The target is the Cu-Zn superoxide dismutase-like protein OPG175 from Chordopoxvirinae.

Target sequence: MAVCIIDHDNIRGVIYFEPVHGKDKVLGSVIGLKSGTYSLIIHRYGDISQGCDSIGSPEIFIGNIFVNRYGVAYVYLDTDVNISTIIGKALSISKNDQRLACGVIGISYINEKIIHFLTINENGV

Starting nanobody, numbered sequentially along the chain: QVQLVESGGALVQPGGSLRLSCAASGFTISNSYMRWYRQAPGKEREWVAGILVIFDLMSYEDSVKGRFTISRDDARNTVYLQMNSLKPEDTAVYYCAKAPGPYSDDPYEYWGQGTQVTVSS

Modelled complex:
Amino acid sequence: MAVCIIDHDNIRGVIYFEPVHGKDKVLGSVIGLKSGTYSLIIHRYGDISQGCDSIGSPEIFIGNIFVNRYGVAYVYLDTDVNISTIIGKALSISKNDQRLACGVIGISYINEKIIHFLTINENGV
Amino acid sequence: QVQLVESGGALVQPGGSLRLSCAASGFTISNSYMRWYRQAPGKEREWVAGILVIFDLMSYEDSVKGRFTISRDDARNTVYLQMNSLKPEDTAVYYCAKAPGPYSDDPYEYWGQGTQVTVSS
Repeated sequence: MAVCIIDHDNIRGVIYFEPVHGKDKVLGSVIGLKSGTYSLIIHRYGDISQGCDSIGSPEIFIGNIFVNRYGVAYVYLDTDVNISTIIGKALSISKNDQRLACGVIGISYINEKIIHFLTINENGV
Repeated sequence: QVQLVESGGALVQPGGSLRLSCAASGFTISNSYMRWYRQAPGKEREWVAGILVIFDLMSYEDSVKGRFTISRDDARNTVYLQMNSLKPEDTAVYYCAKAPGPYSDDPYEYWGQGTQVTVSS
């Protein structure tokens, strides 16, 4: 299981990559963005030494996320990415070819309560 | 049913500090995106800070970043706003709010009555 922490200006997020029988899942939340649609993209390098300018070329488009009018996105996507191959790379949140935030993908300590909350809570709990 | 009660607003001098509290009932803050707003006289209400409690994710409006801290006490079902280095421009009624959660059929944001913060010499 992998995790990316986003802490870039006022944009804060946590994104998990959960291995699942069938398709793997991308789960999490992001706050601090204006409402709209954004792209999750994996980049060549996990090098944030110059913020998002040092993470290299886009490699994998994970999917789109939607930020609601309150500035929060609740992320739930399927992915075919091999989770072991992305450890140490960067994940960006991008719009119109601009990288608005990014973070390094690491090995996760799983919190099953959080994952359960994100995957099956259709009642908004 | 959903109720939010703000407290802690006061008159303070510039450079002073206040801690606002938001006591919540009718829901559990641990599953919620909680926000502080403020509204100065003659101005539109503006977002100040937010906390997505389950992930402990906090975000702030640029003018308060580094001076204000949002936090919570899950046992008391309460959110706080610690305000340091207060300026006259921070004078406003401060509101606590609960944003809609993921997959919620209830699209409404719920607000408290507000608490007055006044920063003047």

All structures and binding outcomes here are predicted by computation, not measured in a laboratory.

## Trial 1

Binder Ser104, in CDR3, has no lasting contact with the target. What does S104R do?

Result: A predicted gain, and the variant becomes the parent. Arg104 only grazes target Asn123, which explains little. Elsewhere, binder Leu57 reaches target Val14, and binder Glu109 hydrogen-bonds to target Tyr70.

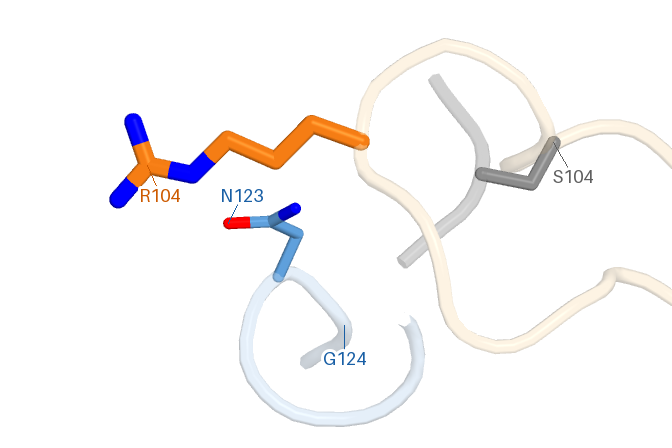
S104R beside target Asn123 and Gly124, with the old side chain gray, the new one orange and target residues blue. Dashes in these pictures mark polar contacts in a single prediction; the text goes by what most predictions agree on, which may be fewer bonds.

## Trial 2

Binder Pro100 rests on target Tyr70 and hydrogen-bonds through its backbone to target Tyr74. Binder Pro102 touches that same Tyr74 and shares a backbone hydrogen bond with target Gly124. How do P100Y and P102M fare?

Result: A large predicted loss, so the parent stays. No reliable pose emerges. Replacing both prolines with larger side chains may reshape or crowd CDR3.

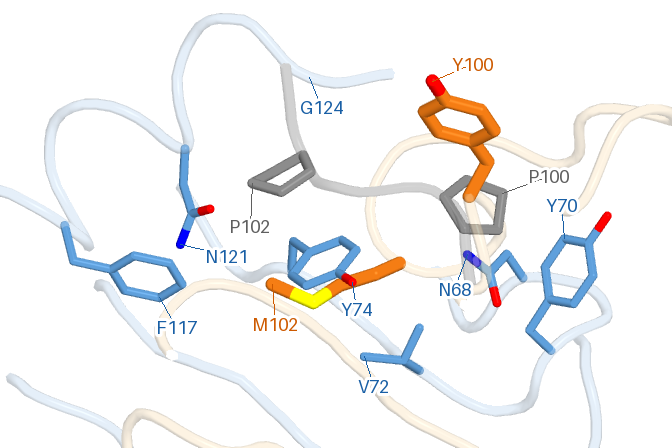
P100Y and P102M overlaid on the parent's pose, near target Tyr70, Tyr74 and Gly124.

## Trial 3

In CDR2, binder Leu57 lies against target Arg12, Gly13, Val14 and Ile31. In CDR3, Tyr103 touches target Ile120 and hydrogen-bonds to the backbone of target Phe117. What follows from L57W with Y103L?

Result: The predicted loss is large, and the parent is kept. The variant cannot be placed with confidence. Tryptophan may be too bulky against the target's strands, and leucine lacks tyrosine's hydroxyl, but neither effect is isolated.

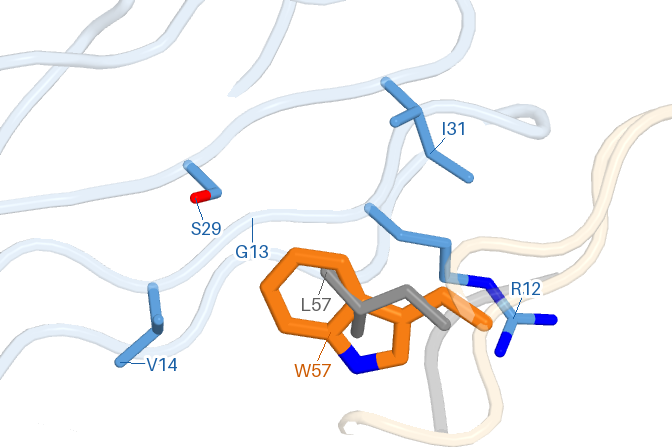
L57W with target Arg12, Gly13, Val14 and Ile31.

## Trial 4

Binder Arg35, in CDR1, hydrogen-bonds to the backbone of target Tyr70. In CDR2, the Met58 backbone bonds to target Arg12, while Ser59 bonds to target Asn10 and touches target Ile31. Binder Tyr103 meets target Phe117 and Ile120. What do R35T, M58W, S59R and Y103F do together?

Result: They bring a predicted loss and are dropped. Trp58 packs against target Arg12, Arg59 reaches target Gly32, and Phe103 contacts target Ile120, Asn121 and Gly124. However, Thr35 loses hold of the target and Phe103 cannot make the hydroxyl's hydrogen bond, which may outweigh the added packing.

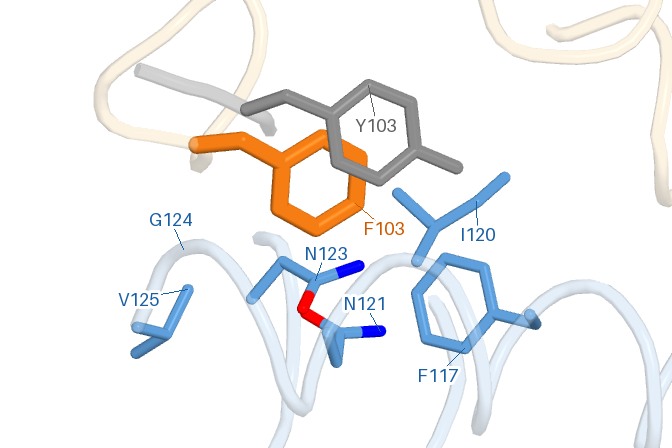
Y103F with target Phe117, Ile120, Asn121 and Gly124.

## Trial 5

In CDR3, binder Gly101 just brushes target Tyr74, and binder Pro107 has no consistent contact. What is the effect of G101Y with P107N?

Result: A predicted gain makes this the parent. Tyr101 hydrogen-bonds to target Ser29 and packs against target Val72, Tyr74 and Phe117, while Asn107 skims target Tyr70. The pose shifts, bringing binder Tyr103 onto target Tyr74. Aromatic cover of these strands may help, though neither substitution is tested alone.

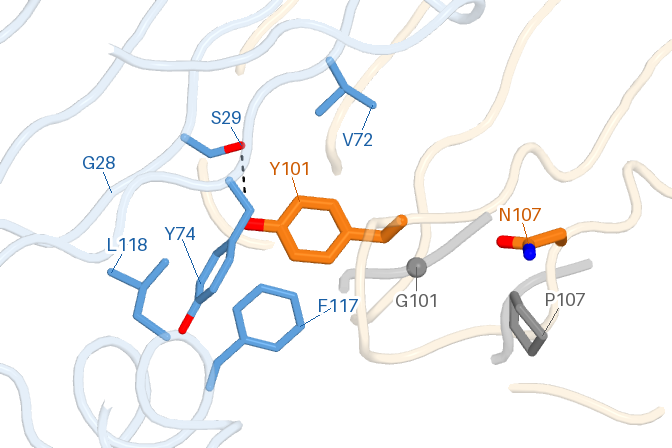
G101Y and P107N with target Ser29, Val72, Tyr74 and Phe117.

## Trial 6

In CDR2, binder Phe55 sits among target Val14, Ser29, Ile114, Phe117 and Leu118. Binder Leu57 covers target Arg12, Gly13 and Ile31, binder Ser59 bonds to target Asn10, and binder Glu109 touches target Tyr70. How do F55V, L57D, S59Q and E109V compare with the parent?

Result: A large predicted loss, with no dependable pose, leaves the parent in place. Shrinking Phe55 and putting a charge at position 57 plausibly undermine CDR2's hydrophobic packing.

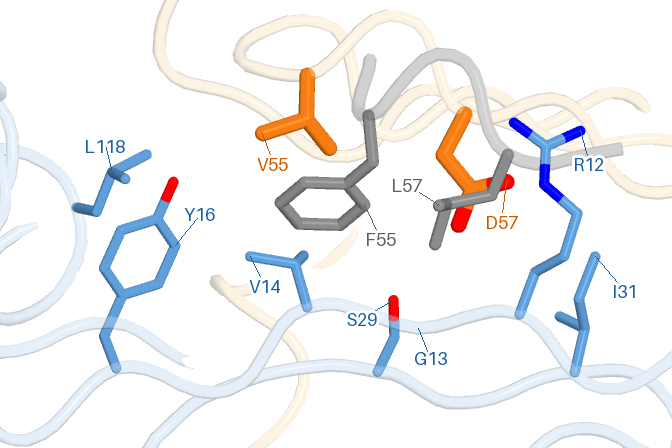
F55V and L57D with target Arg12, Val14, Ile31 and Leu118.

## Trial 7

Binder Arg35 bonds to the backbone of target Tyr70, while binder Val53 has no stable contact. Binder Tyr101 and Pro102 both touch target Val72 and Tyr74, and the former also meets target Ser29 and Phe117. What happens with R35L, V53G, Y101G and P102G?

Result: A predicted gain, and all four carry forward. In a shifted pose, binder Leu35 and Tyr37 pack against target Tyr70, and binder Phe55 reaches target Tyr16. The glycines make little or no contact, but their flexibility may let binder Tyr103 settle where it now hydrogen-bonds to target Ser29 and the backbone of target Gly28.

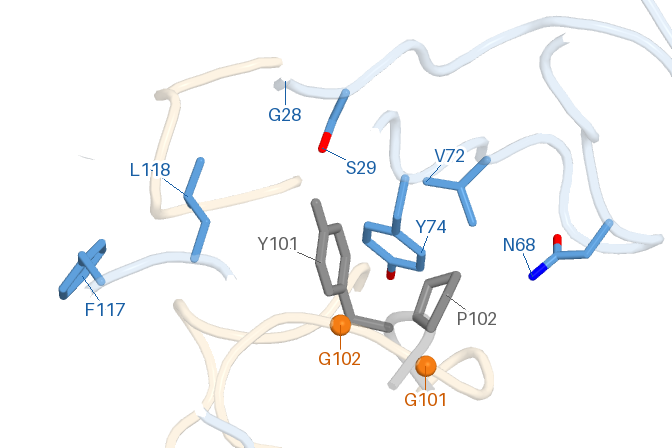
Y101G and P102G with target Ser29, Val72, Tyr74 and Phe117.

## Trial 8

Binder Arg104 now leans on target Glu122. What does the reversion R104S do?

Result: Predicted binding is essentially unchanged, and the parent retains Arg104. Ser104 only brushes target Asn123. Arginine's earlier advantage seems to depend on the surrounding loop and pose.

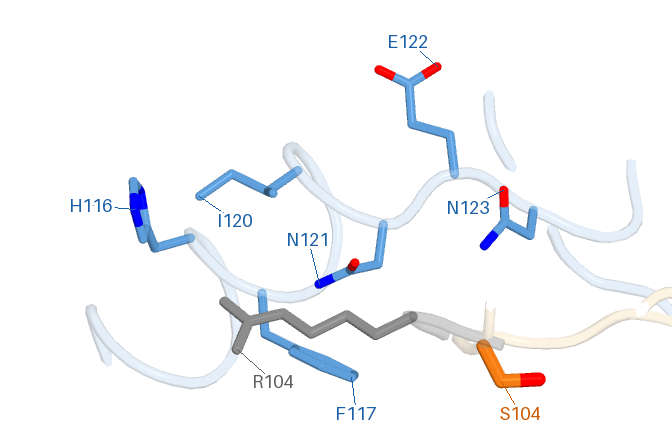
R104S with target Glu122 and Asn123.

## Trial 9

Binder Ile54, in CDR2, packs against Phe117 in the target's helix, and binder Asp106 grazes target Asn121. How do I54E and D106S fare?

Result: The pair gives a predicted loss and is set aside. Glu54 scarcely reaches target Phe117, and Ser106 only skims target Gly124. The likelier cause is the exchange of a hydrophobic side chain for a carboxylate beside an aromatic ring.

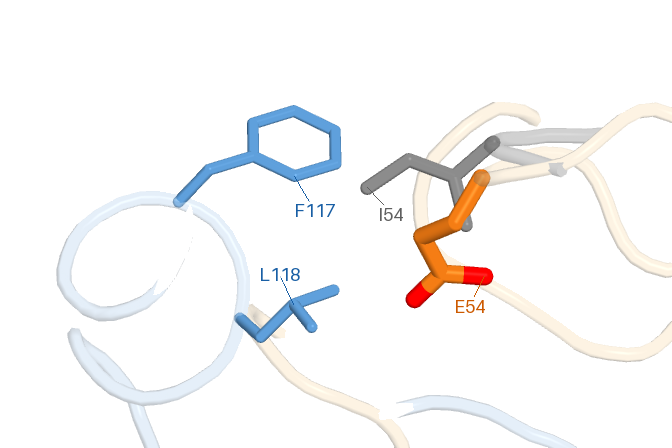
I54E with target Phe117 and Leu118.

## Trial 10

Binder Tyr33, in CDR1, lies on target Ile31 and Val72, and binder Ile54 on target Phe117. Binder Gly101 grazes target Tyr74, while binder Tyr103 engages target Gly28, Ser29, Tyr74 and Leu118. What comes of Y33T, I54L, G101L and Y103A?

Result: The parent stands, as the predicted loss is large. In a shifted pose, Leu54 still meets target Phe117 and Leu101 contacts target Tyr74 and Asn121, but Thr33 makes only faint contact and Ala103 none that lasts. Removing the two aromatic rings probably costs more than Leu101 supplies.

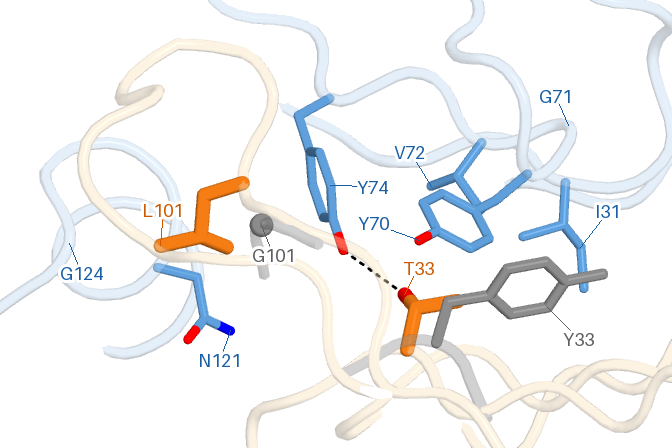
Y33T and G101L with target Ile31, Val72, Tyr74 and Asn121.

## Trial 11

Binder Gly50 brushes target Ile31, which binder Ser59 touches while bonding to target Asn10. Binder Arg104 meets target Glu122, and binder Asp106 grazes target Asn121. What do G50L, S59Y, R104V and D106Y do?

Result: A large predicted loss, and none is kept. Without a reliable pose the cause is uncertain, although two larger side chains may crowd target Ile31.

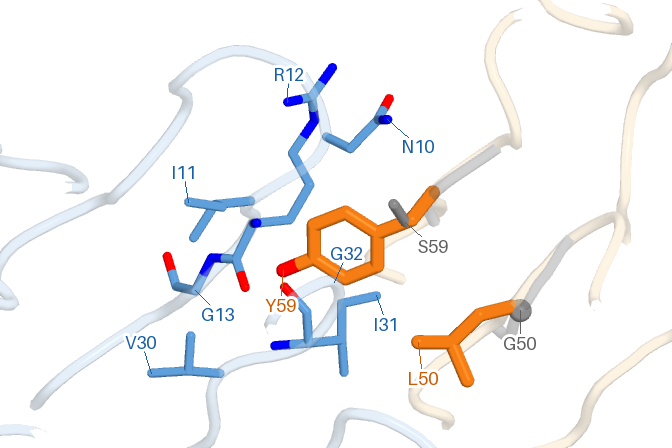
G50L and S59Y overlaid on the parent's pose, near target Asn10 and Ile31.

## Trial 12

Binder Ser59 bonds to the backbone of target Asn10 and touches target Ile31. Binder Glu109 forms a salt bridge with target Arg69 and a hydrogen bond with target Tyr70. What is the effect of S59G with E109D?

Result: There is no appreciable predicted change, and the parent stays. Asp109 preserves both interactions, suggesting that a shorter acid suffices. Gly59 and binder Tyr60 lose their bonds to target Asn10, apparently at little cost.

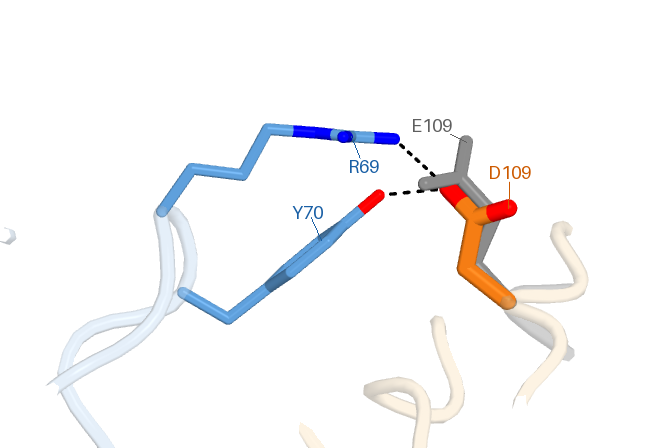
E109D with target Arg69 and Tyr70.

## Trial 13

Binder Tyr33, Leu57 and Ser59 all touch target Ile31, and also meet target Val72, Arg12 and Asn10, respectively. Binder Arg104 rests on target Glu122. How do Y33F, L57D, S59T and R104K fare?

Result: They produce a large predicted loss with no trustworthy pose, so the parent remains. Three substitutions are conservative, making L57D the main suspect: burying a carboxylate where leucine packed is usually costly.

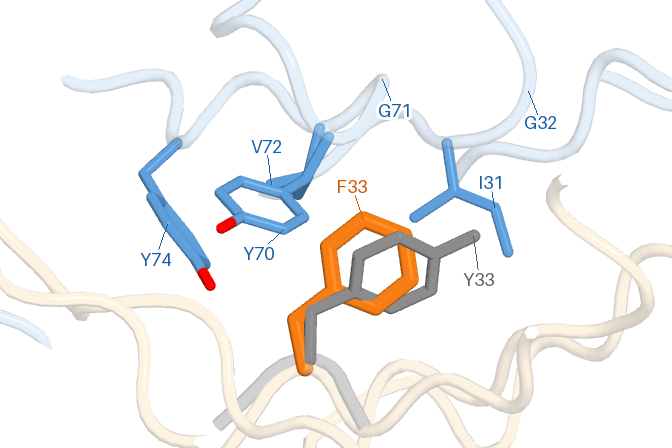
Y33F overlaid on the parent's pose, near target Ile31, Val72 and Tyr74.

## Trial 14

Binder Ile54 contacts target Phe117, and binder Leu57 covers target Arg12, Gly13 and Ile31. Binder Ala99 and Glu109 touch target Tyr70, with the glutamate also pairing with target Arg69. What follows from I54Y, L57K, A99W and E109L?

Result: The predicted loss is large, and the set is discarded. No pose is convincing. A charge at position 57, crowding around target Tyr70 and removal of the salt bridge could each contribute.

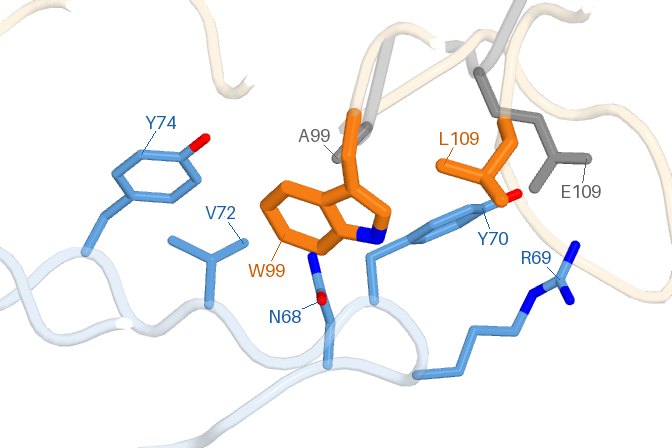
A99W and E109L overlaid on the parent's pose, near target Arg69 and Tyr70.

## Trial 15

Binder Gly101 lightly touches target Tyr74, and binder Arg104 lies against target Glu122. What happens with G101R and R104S?

Result: A large predicted loss, so the parent is retained. Arg101 packs against target Tyr74 and bonds to the backbone of target Asn121, but the pose shifts and binder Tyr103 loses target Gly28, Ser29 and Leu118. Since R104S alone is neutral in this parent, G101R is probably responsible, perhaps by displacing Tyr103.

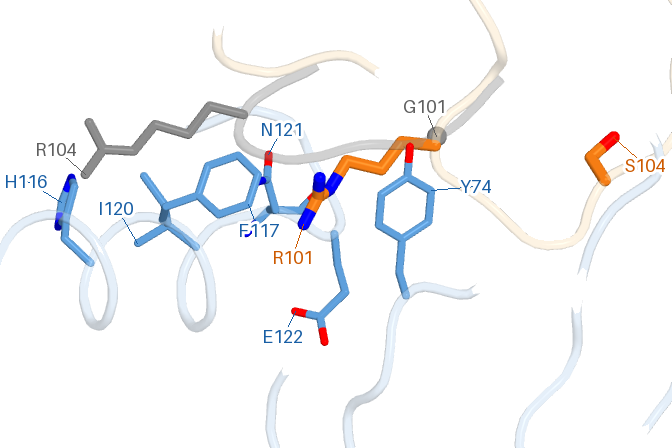
G101R and R104S with target Tyr74, Asn121 and Glu122.

## What the predictions favor

The best design comes from trial 7. It carries R35L, V53G, P102G, S104R and P107N, and shows a large predicted gain over the start, with a confidently modelled interface.

Final sequence: QVQLVESGGALVQPGGSLRLSCAASGFTISNSYMLWYRQAPGKEREWVAGILGIFDLMSYEDSVKGRFTISRDDARNTVYLQMNSLKPEDTAVYYCAKAPGGYRDDNYEYWGQGTQVTVSS

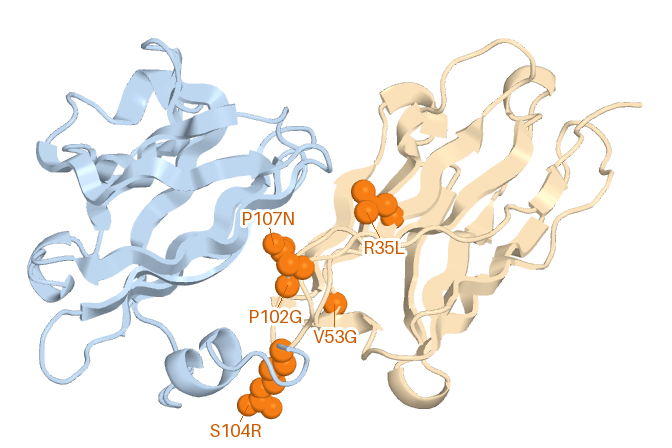
The final complex, with the target pale blue, the binder pale orange and side chains that differ from the start as orange spheres.

The predictions favor hydrophobic and aromatic side chains across the target's strands and helix: binder Tyr33 and Leu57 on target Ile31, binder Ile54 on target Phe117, and binder Phe55 among target Val14, Tyr16 and Leu118. Binder Tyr103 supplies both a ring against target Tyr74 and hydrogen bonds to target Gly28 and Ser29. Binder Leu35, Tyr37, Ala99, Pro100 and Trp111 surround target Tyr70, while either acid at binder position 109 pairs with target Arg69.

Small residues suit binder positions 50 and 59, and position 104 accepts arginine or serine in the final loop. That loop favors glycine at 101, although tyrosine there accompanies a predicted gain while Pro102 is present. Most of the evidence comes from combined substitutions, but it argues against charge at binder positions 54 and 57, added bulk at 50, 59 and 99, and removal of the aromatic rings at 33, 55 and 103.